Student: The target is a bacterial thioredoxin-like fold domain-containing protein.

Target sequence: MTAKRRIEIFSAGCAVCNEVVEQVKSMACPSCDITVLDMHEQSIAARAKVLGIKSLPAVVIDGKLADCCANRGIDESVLRAAGVGSPI

Starting nanobody: QVQLVESGGGLVQAGGTLKLSCAASGSTSIAFLMAWYRQAPGKQRELVASIIDGGGTNYADSVKGRFTISKDNAENTLYLRMNSLKPEDTAVYYCKALYDDDYDYEFYWGQGTQVTVSS

Predicted complex (target, then binder):
């Protein structure tokens, strides 16, 4: 069985959001599955509420909100601790 | 309970400028996401520009460089400055906002304001 690390990026399409998407893609390994979710859609906003997302962009790894993105940019060490770039 | 009221639409010649406003009432919180959409006759409603809490902006390719979205949190008002207007920009422009209340994220829509750009 080939497991994939599921990485979801909640985005509104802004420049900072796009930077985070590119940073996560650059860190990703073949076992990472990256999806960008559009906060302009009601179903995505509803899921963001359930996950406790309070600011954008936000990164969710295997269903768990990462503490990486307080204002802007990305803390690579936080993402690596959450499993980004680690093969499963 | 949130109401969004757009204003500032009208008839303008190509190359002209308009500034749209969207006043929000009925909420004590700041909108998490605000946006302008437009719908031309016979077309689907499309995103024009959006702004998130914290100031990040996004623009449709067709308006990038010509339109500027902004908001005033103290006045609870969203703006769209439209420069270099083209006949293709003719549409009803709608304000949209996402508010984080205690129970859910809720999208709200205004009633729209007509923008007509003549050649």
């Amino acid at each position: 069985m080939t497991a994939k690390r599921r990485i979801e990026i909640f985005s509104a399409g802004c420049a900072v959001c796009n930077e985070v998407v590119e940073q996560v893609k650059s860190m990703a390994c073949p076992s990472c599955d990256i999806t960008v979710l559009d906060m302009h859609e009601q179903s995505i906003a509803a899921r963001a509420k359930v996950l406790g997302i309070k600011s954008l962009p936000a990164v969710v790894i295997d269903g768990k909100l990462a503490d990486c993105c307080a204002n802007r940019g990305i803390d690579e060490s936080v993402l690596r601790a959450a499993g980004v770039g680690s093969p499963i | 309970q949130v109401q969004l009221v757009e204003s500032g639409g009208g008839l303008v010649q190509a190359g002209g400028t308009l500034k749209l406003s969207c006043a929000a009432s009925g909420s004590t919180s700041i909108a998490f996401l605000m946006a302008w959409y437009r719908q031309a006759p016979g077309k689907q409603r499309e995103l024009v520009a959006s702004i998130i809490d914290g100031g990040g902006t996004n623009y449709a390719d067709s308006v990038k460089g010509r339109f500027t979205i902004s908001k005033d949190n103290a006045e609870n008002t969203l703006y769209l400055r439209m420069n270099s207007l083209k006949p293709e920009d003719t549409a009803v422009y709608y304000c949209k906002a996402l508010y984080d209340d205690d129970y859910d994220y809720e999208f709200y829509w205004g009633q729209g304001t007509q923008v007509t750009v003549s050649s």

Tutor: All the structures and effects here are computed predictions, and none has been checked by experiment.

Student: Numbering each chain sequentially, what does L33F do in the binder's CDR1? The leucine rests against target H40.

Tutor: It is predicted to diminish binding sharply. The mutant cannot be placed reliably on the target, so its contacts are unknown. Binder L47, S50 and F107 also surround H40, which may leave no room for another ring.

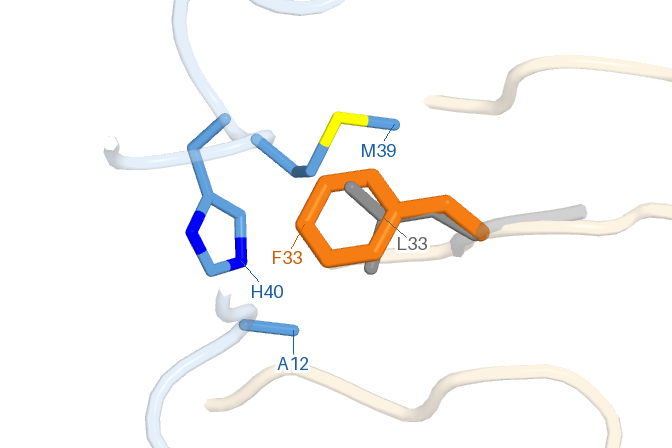
L33F laid onto the earlier pose, with the old side chain gray, the new one orange, and target A12, M39 and H40 blue. Throughout, dashed lines are the polar contacts of just the one model drawn; some don't hold up in repeat predictions, and the text doesn't count them.

Student: What about F32W/I52F? Binder F32 in CDR1 touches target M39, K54, S55 and L56, and I52 in CDR2 also meets L56.

Tutor: Predicted affinity falls steeply, and no dependable binding arrangement emerges. Enlarging two residues that share one target leucine may crowd it.

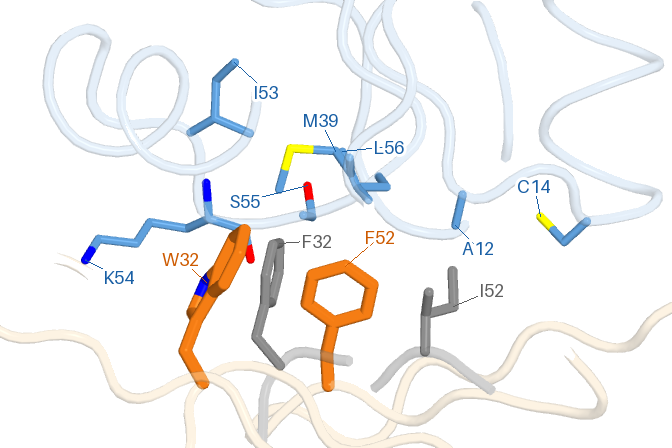
F32W/I52F beside target M39, K54, S55 and L56.

Student: And F32W alone, against that same patch?

Tutor: The predicted effect is negative, though less so than for the pair. Placement remains uncertain. Tryptophan seems to fit less well than phenylalanine, and I52F apparently adds to the harm.

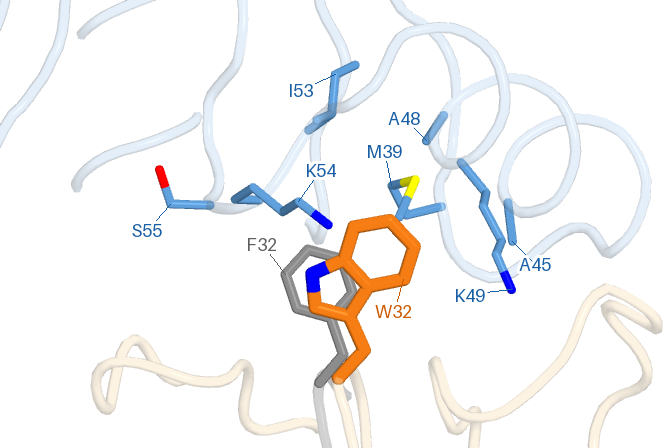
F32W near target M39, I53, K54 and S55.

Student: In CDR3, Y105 touches target A45, A48 and K49 and hydrogen-bonds to the I53 backbone, while F107 meets target H40, Q42 and A45. How does Y105H/F107L fare?

Tutor: It is predicted to be very harmful, with no trustworthy pose. Both side chains shrink and may cover this helical patch poorly, but their effects cannot be separated.

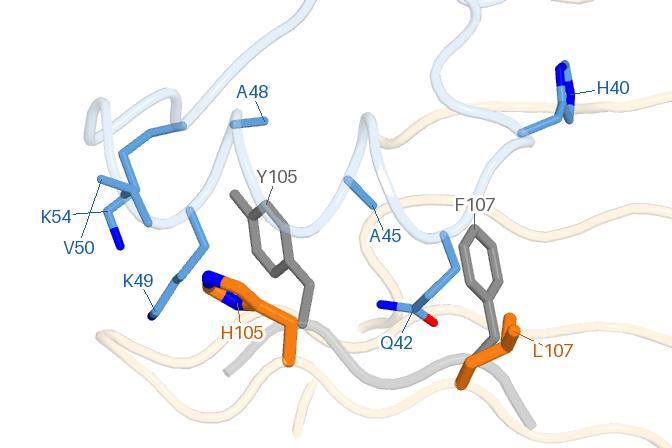
Y105H/F107L laid onto the earlier pose, near target H40, Q42, A45 and K49.

Student: What if F107Y just adds a hydroxyl to the ring beside target H40?

Tutor: Predicted affinity decreases. The tyrosine keeps target Q42 and A45 and hydrogen-bonds to the M39 backbone, but leaves H40. Binder Y105 also loses target A45, A48 and its bond to I53. The new hydrogen bond probably costs more in disturbed contacts than it returns.

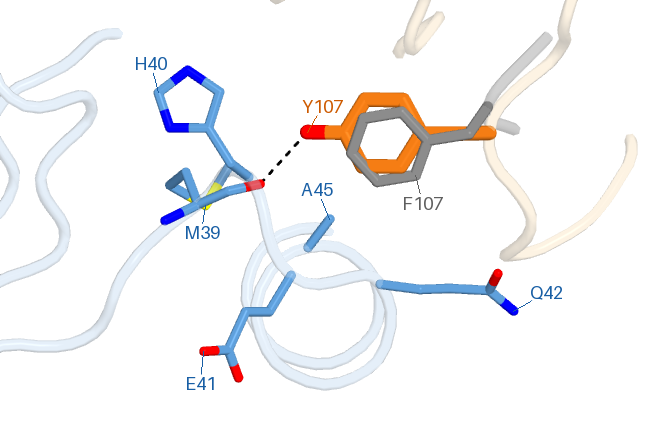
F107Y with target M39, H40, Q42 and A45.

Student: How about I52R/D100L/F107Y? Besides the residues touching target L56 and H40, this changes CDR3's D100, which forms salt bridges with target K49 and K54.

Tutor: The predicted effect is strongly negative, and the binder's position is unresolved. Putting charge against a leucine or removing the salt bridges could each add to the cost of F107Y. The starting sequence remains the working design.

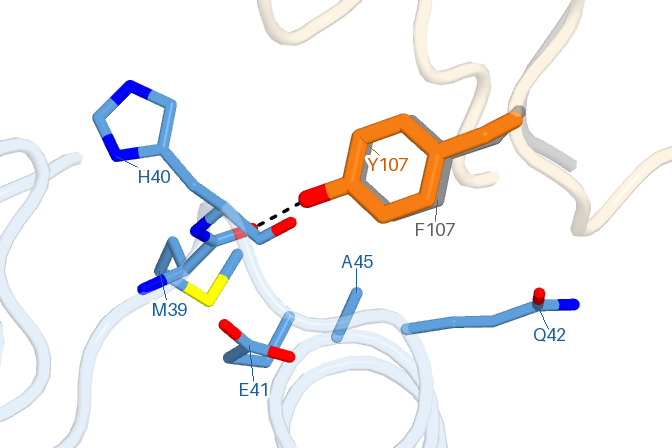
The F107Y substitution of this mutant, near target M39, H40, Q42 and A45.

Student: What does D102G do? This CDR3 aspartate only grazes target K49.

Tutor: It is predicted to boost binding and enters the working design. Glycine hardly meets K49 either. Binder F107 gains a backbone hydrogen bond to target Q42, while D100 loses its bridge to target K54 and D101 its backbone bond to K49. Glycine's flexibility may let the loop settle better, though the contacts alone do not explain the gain.

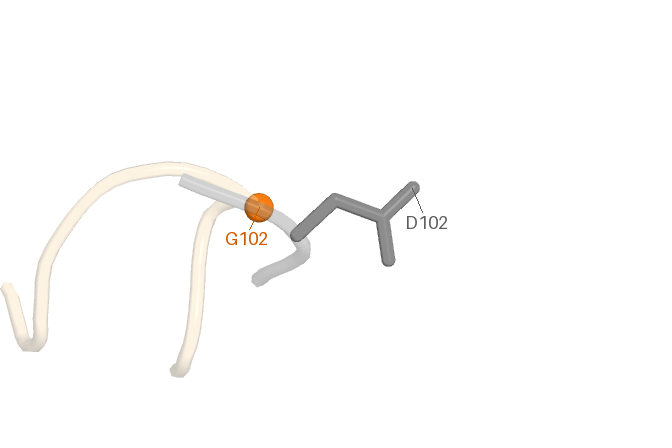
D102G, with no target residue close enough to be drawn.

Student: And N58K/E106L? N58 in CDR2 touches target G13 and hydrogen-bonds to the A12 backbone, and E106 in CDR3 brushes target Q42.

Tutor: Predicted affinity rises, so both are carried forward. K58 keeps the G13 contact without the hydrogen bond, L106 stays peripheral, and binder F107 loses target A45. These contacts offer no clear reason, and neither substitution can be credited alone.

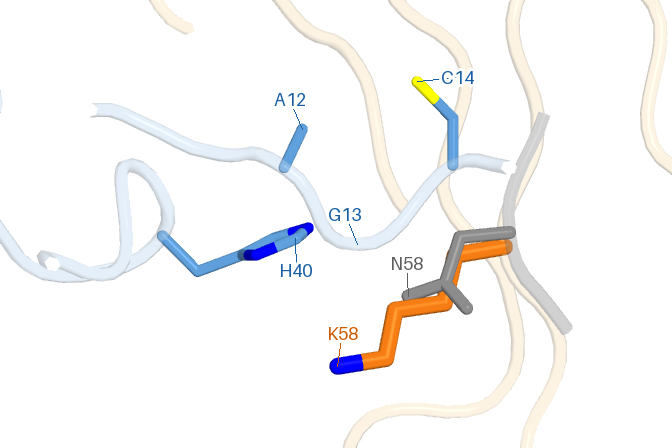
N58K beside target A12, G13, C14 and H40.

Student: What happens with G54W/K58H/Y105L? Binder G54 in CDR2 has no consistent partner, and K58 touches target G13. Y105 lies against target A45, A48 and K49, with hydrogen bonds to Q42 and I53.

Tutor: The predicted effect is positive, and this becomes the working design. W54 reaches target C14 and V16 and hydrogen-bonds to the L56 backbone, while H58 adds a bond to the G13 backbone. L105 keeps A45, K49 and its backbone bond to Q42, but gives up A48 and I53. Binder F32 now touches target I53, and D100 nestles against K49. Tryptophan plausibly helps by covering nonpolar surface while donating a hydrogen bond, but all three substitutions arrive together.

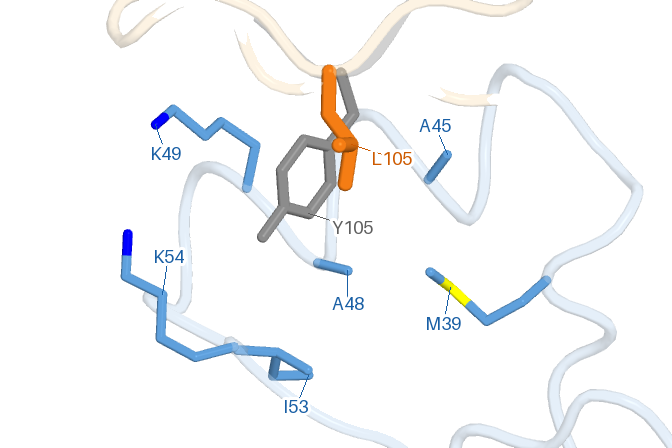
Y105L near target A45, A48, K49 and I53.

Student: What about F32I/I52L/T57M? F32 spans target M39 and I53 through L56, I52 meets L56, and T57 in CDR2 skims target G13, C14 and A15.

Tutor: The combination is predicted to be harmless but no real improvement, so the working design stays. I32 only grazes target K54, and binder L33 loses M39. L52 touches target A12 as well as L56, while M57 stays marginal. Gains in CDR2 may offset losses in CDR1.

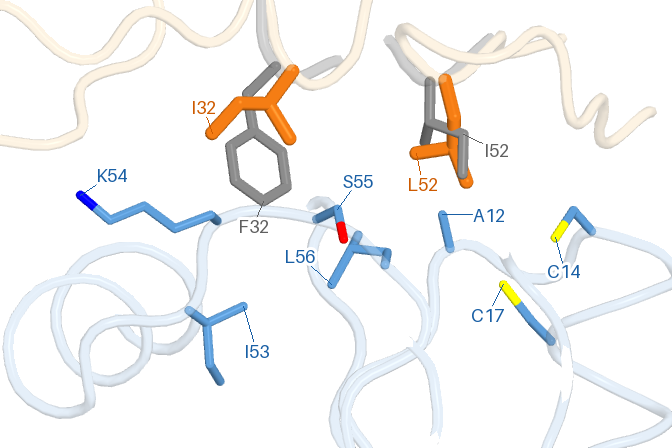
F32I and I52L with target A12, K54, S55 and L56.

Student: And F32D/L33Y? Both old residues touch target M39, with F32 also along I53 through L56 and L33 against H40.

Tutor: Predicted affinity decreases greatly, and the mutant finds no reliable placement. Aspartate would bury a charge where a nonpolar ring sat, and tyrosine may crowd H40, as suspected for L33F.

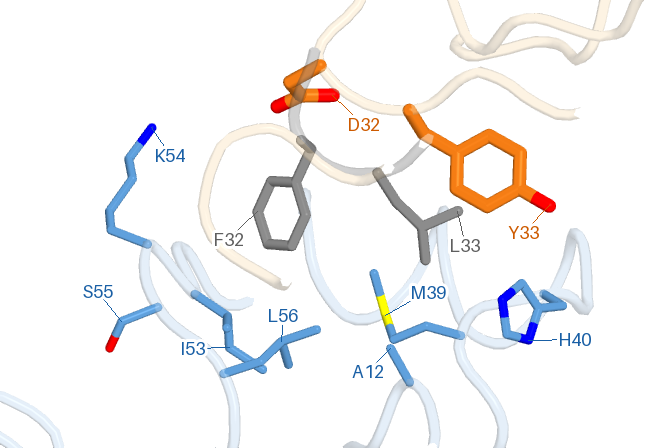
F32D/L33Y near target M39, H40, I53 and L56.

Student: Binder S50 in CDR2 touches target H40 and hydrogen-bonds to it. What does S50H do?

Tutor: It is predicted to diminish binding severely. The pose is too uncertain to assign contacts, but a small hydroxyl probably makes that bond in a space too tight for histidine.

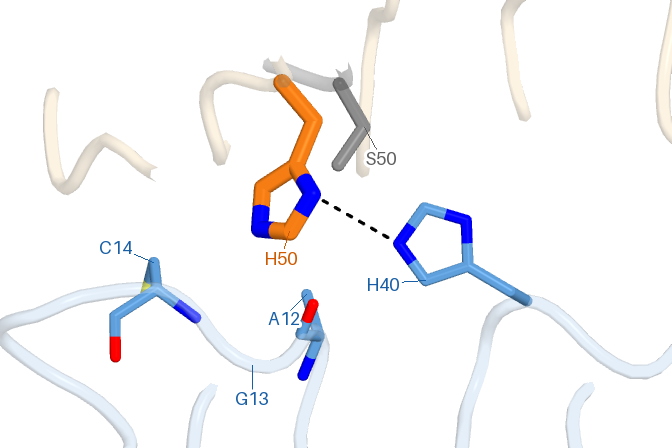
S50H beside target A12, G13, C14 and H40.

Student: How does T57S/L105I/L106S fare? Binder T57 and L106 make only glancing contacts, while L105 touches target A45 and K49 and bonds to Q42 through its backbone.

Tutor: Predicted affinity falls a long way. I105 keeps the bond but lies against target Q42, A45 and A46, leaving K49. The whole binder shifts: W54 gains contact with target K54, S55 and L56, while F32 loses M39, I53 and K54. Isoleucine's branching near the backbone may drive this, although the serines could contribute.

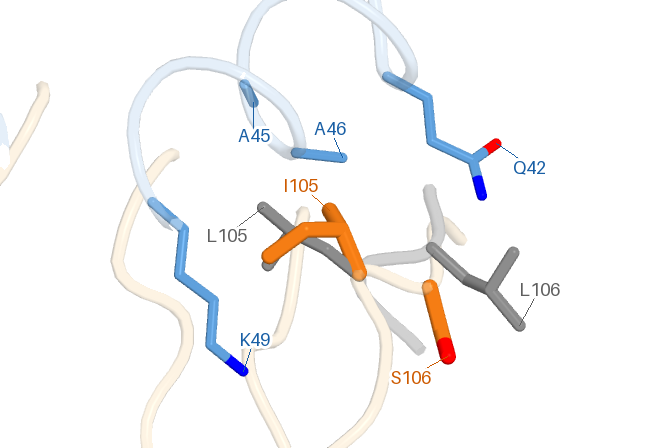
L105I and L106S near target Q42, A45, A46 and K49, with the old binder laid onto the new pose.

Student: What about L98M/D100N/F107Y in CDR3? L98 touches target A45, D100 pairs with target K49, and F107 lies along target H40, E41 and Q42.

Tutor: This is predicted to be highly harmful. M98 and N100 scarcely reach the target, and Y107 moves to target A45 and the A46 backbone. Binder D104 takes over the K49 salt bridge and H58 reaches H40, but binder K96 and L105 lose their hydrogen bonds to target H40 and Q42. As before, tyrosine at 107 accompanies disturbed neighboring contacts, though it may not be the only cause.

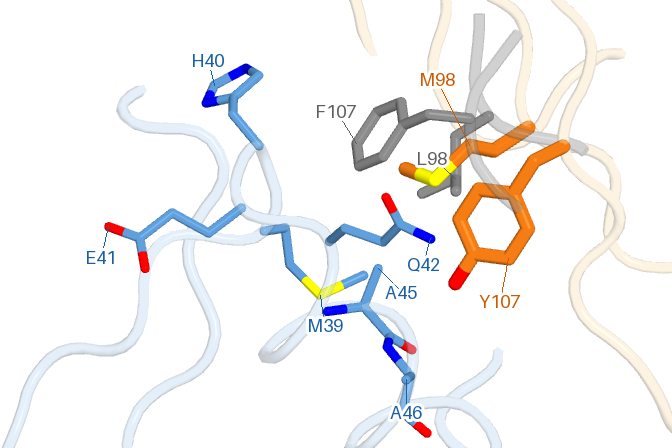
F107Y and L98M with target H40, Q42, A45 and A46.

Student: What does F32I do by itself, replacing the ring that spans target M39 and I53 through L56?

Tutor: The predicted effect is strongly negative. Isoleucine retains only target K54 and L56, and binder W54 loses C14. The smaller side chain seemingly cannot cover the patch. Since F32I is tolerated alongside I52L/T57M, one or both of those substitutions likely compensate.

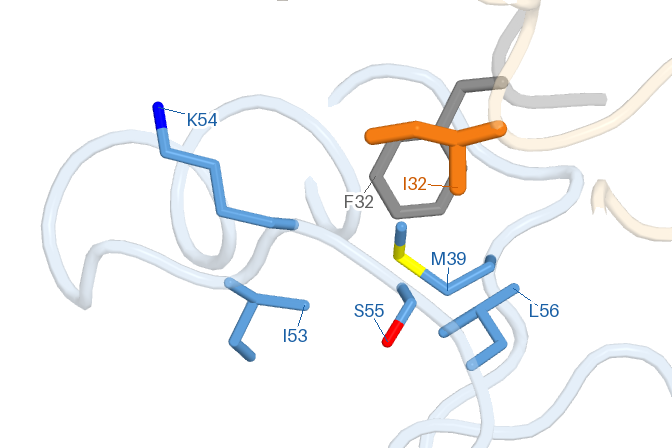
F32I beside target M39, I53, K54, S55 and L56.

Student: And F32W/W54G/H58N? Along with that ring, it changes W54, which meets target C14, V16 and the L56 backbone, and H58, which bonds to target G13.

Tutor: Predicted affinity decreases. W32 keeps target M39, I53 and K54 but misses S55 and L56, and G54 has no stable contact. N58 still touches G13 and bonds to the A12 backbone, while binder I52 picks up target C14. Those contacts may cushion the loss of nonpolar coverage.

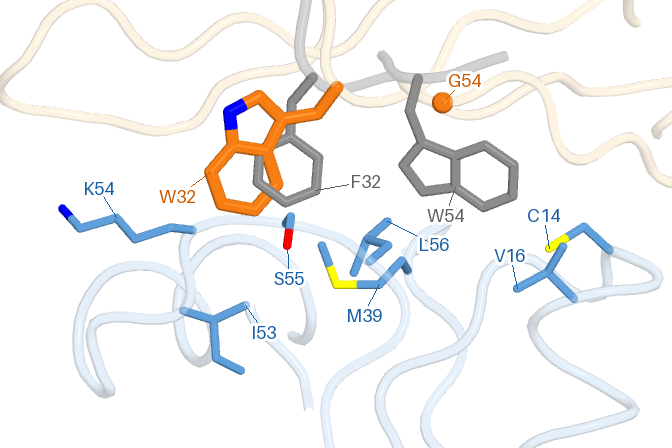
F32W and W54G near target C14, V16, M39 and L56.

Student: What about W54I/D100E, where the tryptophan covers target C14 and V16 and the aspartate pairs with target K49?

Tutor: It is predicted to diminish binding greatly. I54 touches target N71 instead, and its side chain cannot donate a hydrogen bond. E100 bridges to both target K49 and K54, and binder I52 gains C14, but F32 loses target M39 and L56. The extra salt bridge apparently cannot make up for the lost fit, though neither substitution is isolated.

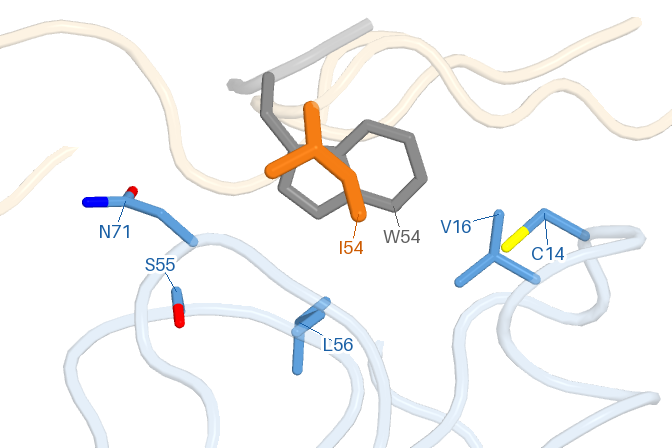
W54I with target C14, V16, L56 and N71.

Student: Which design comes out best overall?

Tutor: The working design carrying G54W/N58H/D102G/Y105L/E106L. Its predicted affinity is far above the starting nanobody's, with moderate confidence in the modelled interface.

Final sequence: QVQLVESGGGLVQAGGTLKLSCAASGSTSIAFLMAWYRQAPGKQRELVASIIDWGGTHYADSVKGRFTISKDNAENTLYLRMNSLKPEDTAVYYCKALYDDGYDLLFYWGQGTQVTVSS

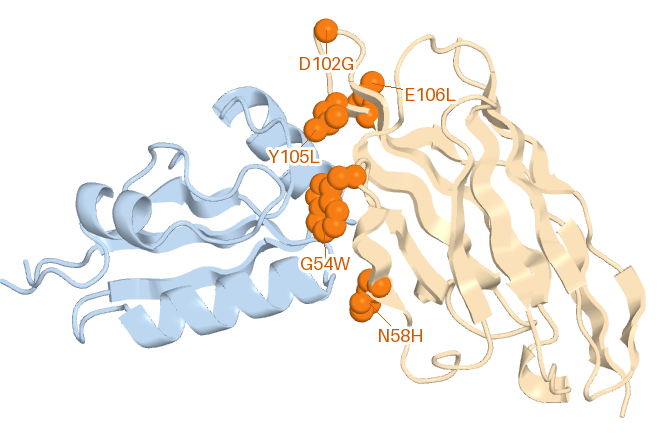
The final complex, with the target pale blue, the binder pale orange and the side chains that differ from the start as orange spheres.

Student: So what does this target want from a binder?

Tutor: The predictions favor a snug enclosure of target H40: leucines at binder positions 33 and 47, a small hydrogen-bonding serine at 50, phenylalanine at 107, and K96 bonding to the target backbone. They favor phenylalanine at 32 across target M39 and I53 through L56, with an aliphatic residue at 52 beside it.

As a set, they favor tryptophan at 54 over target C14 and V16, histidine at 58 against target G13, and leucine at 105 against target A45 and K49. The best design also keeps an acid at 100 facing K49 and has a flexible glycine at 102.

They disfavor bulky rings at 33 and 50, tyrosine at 107, and tryptophan or isoleucine as a lone replacement at 32. An added hydrogen bond or salt bridge is not expected to pay when the aromatic contacts around it are disrupted.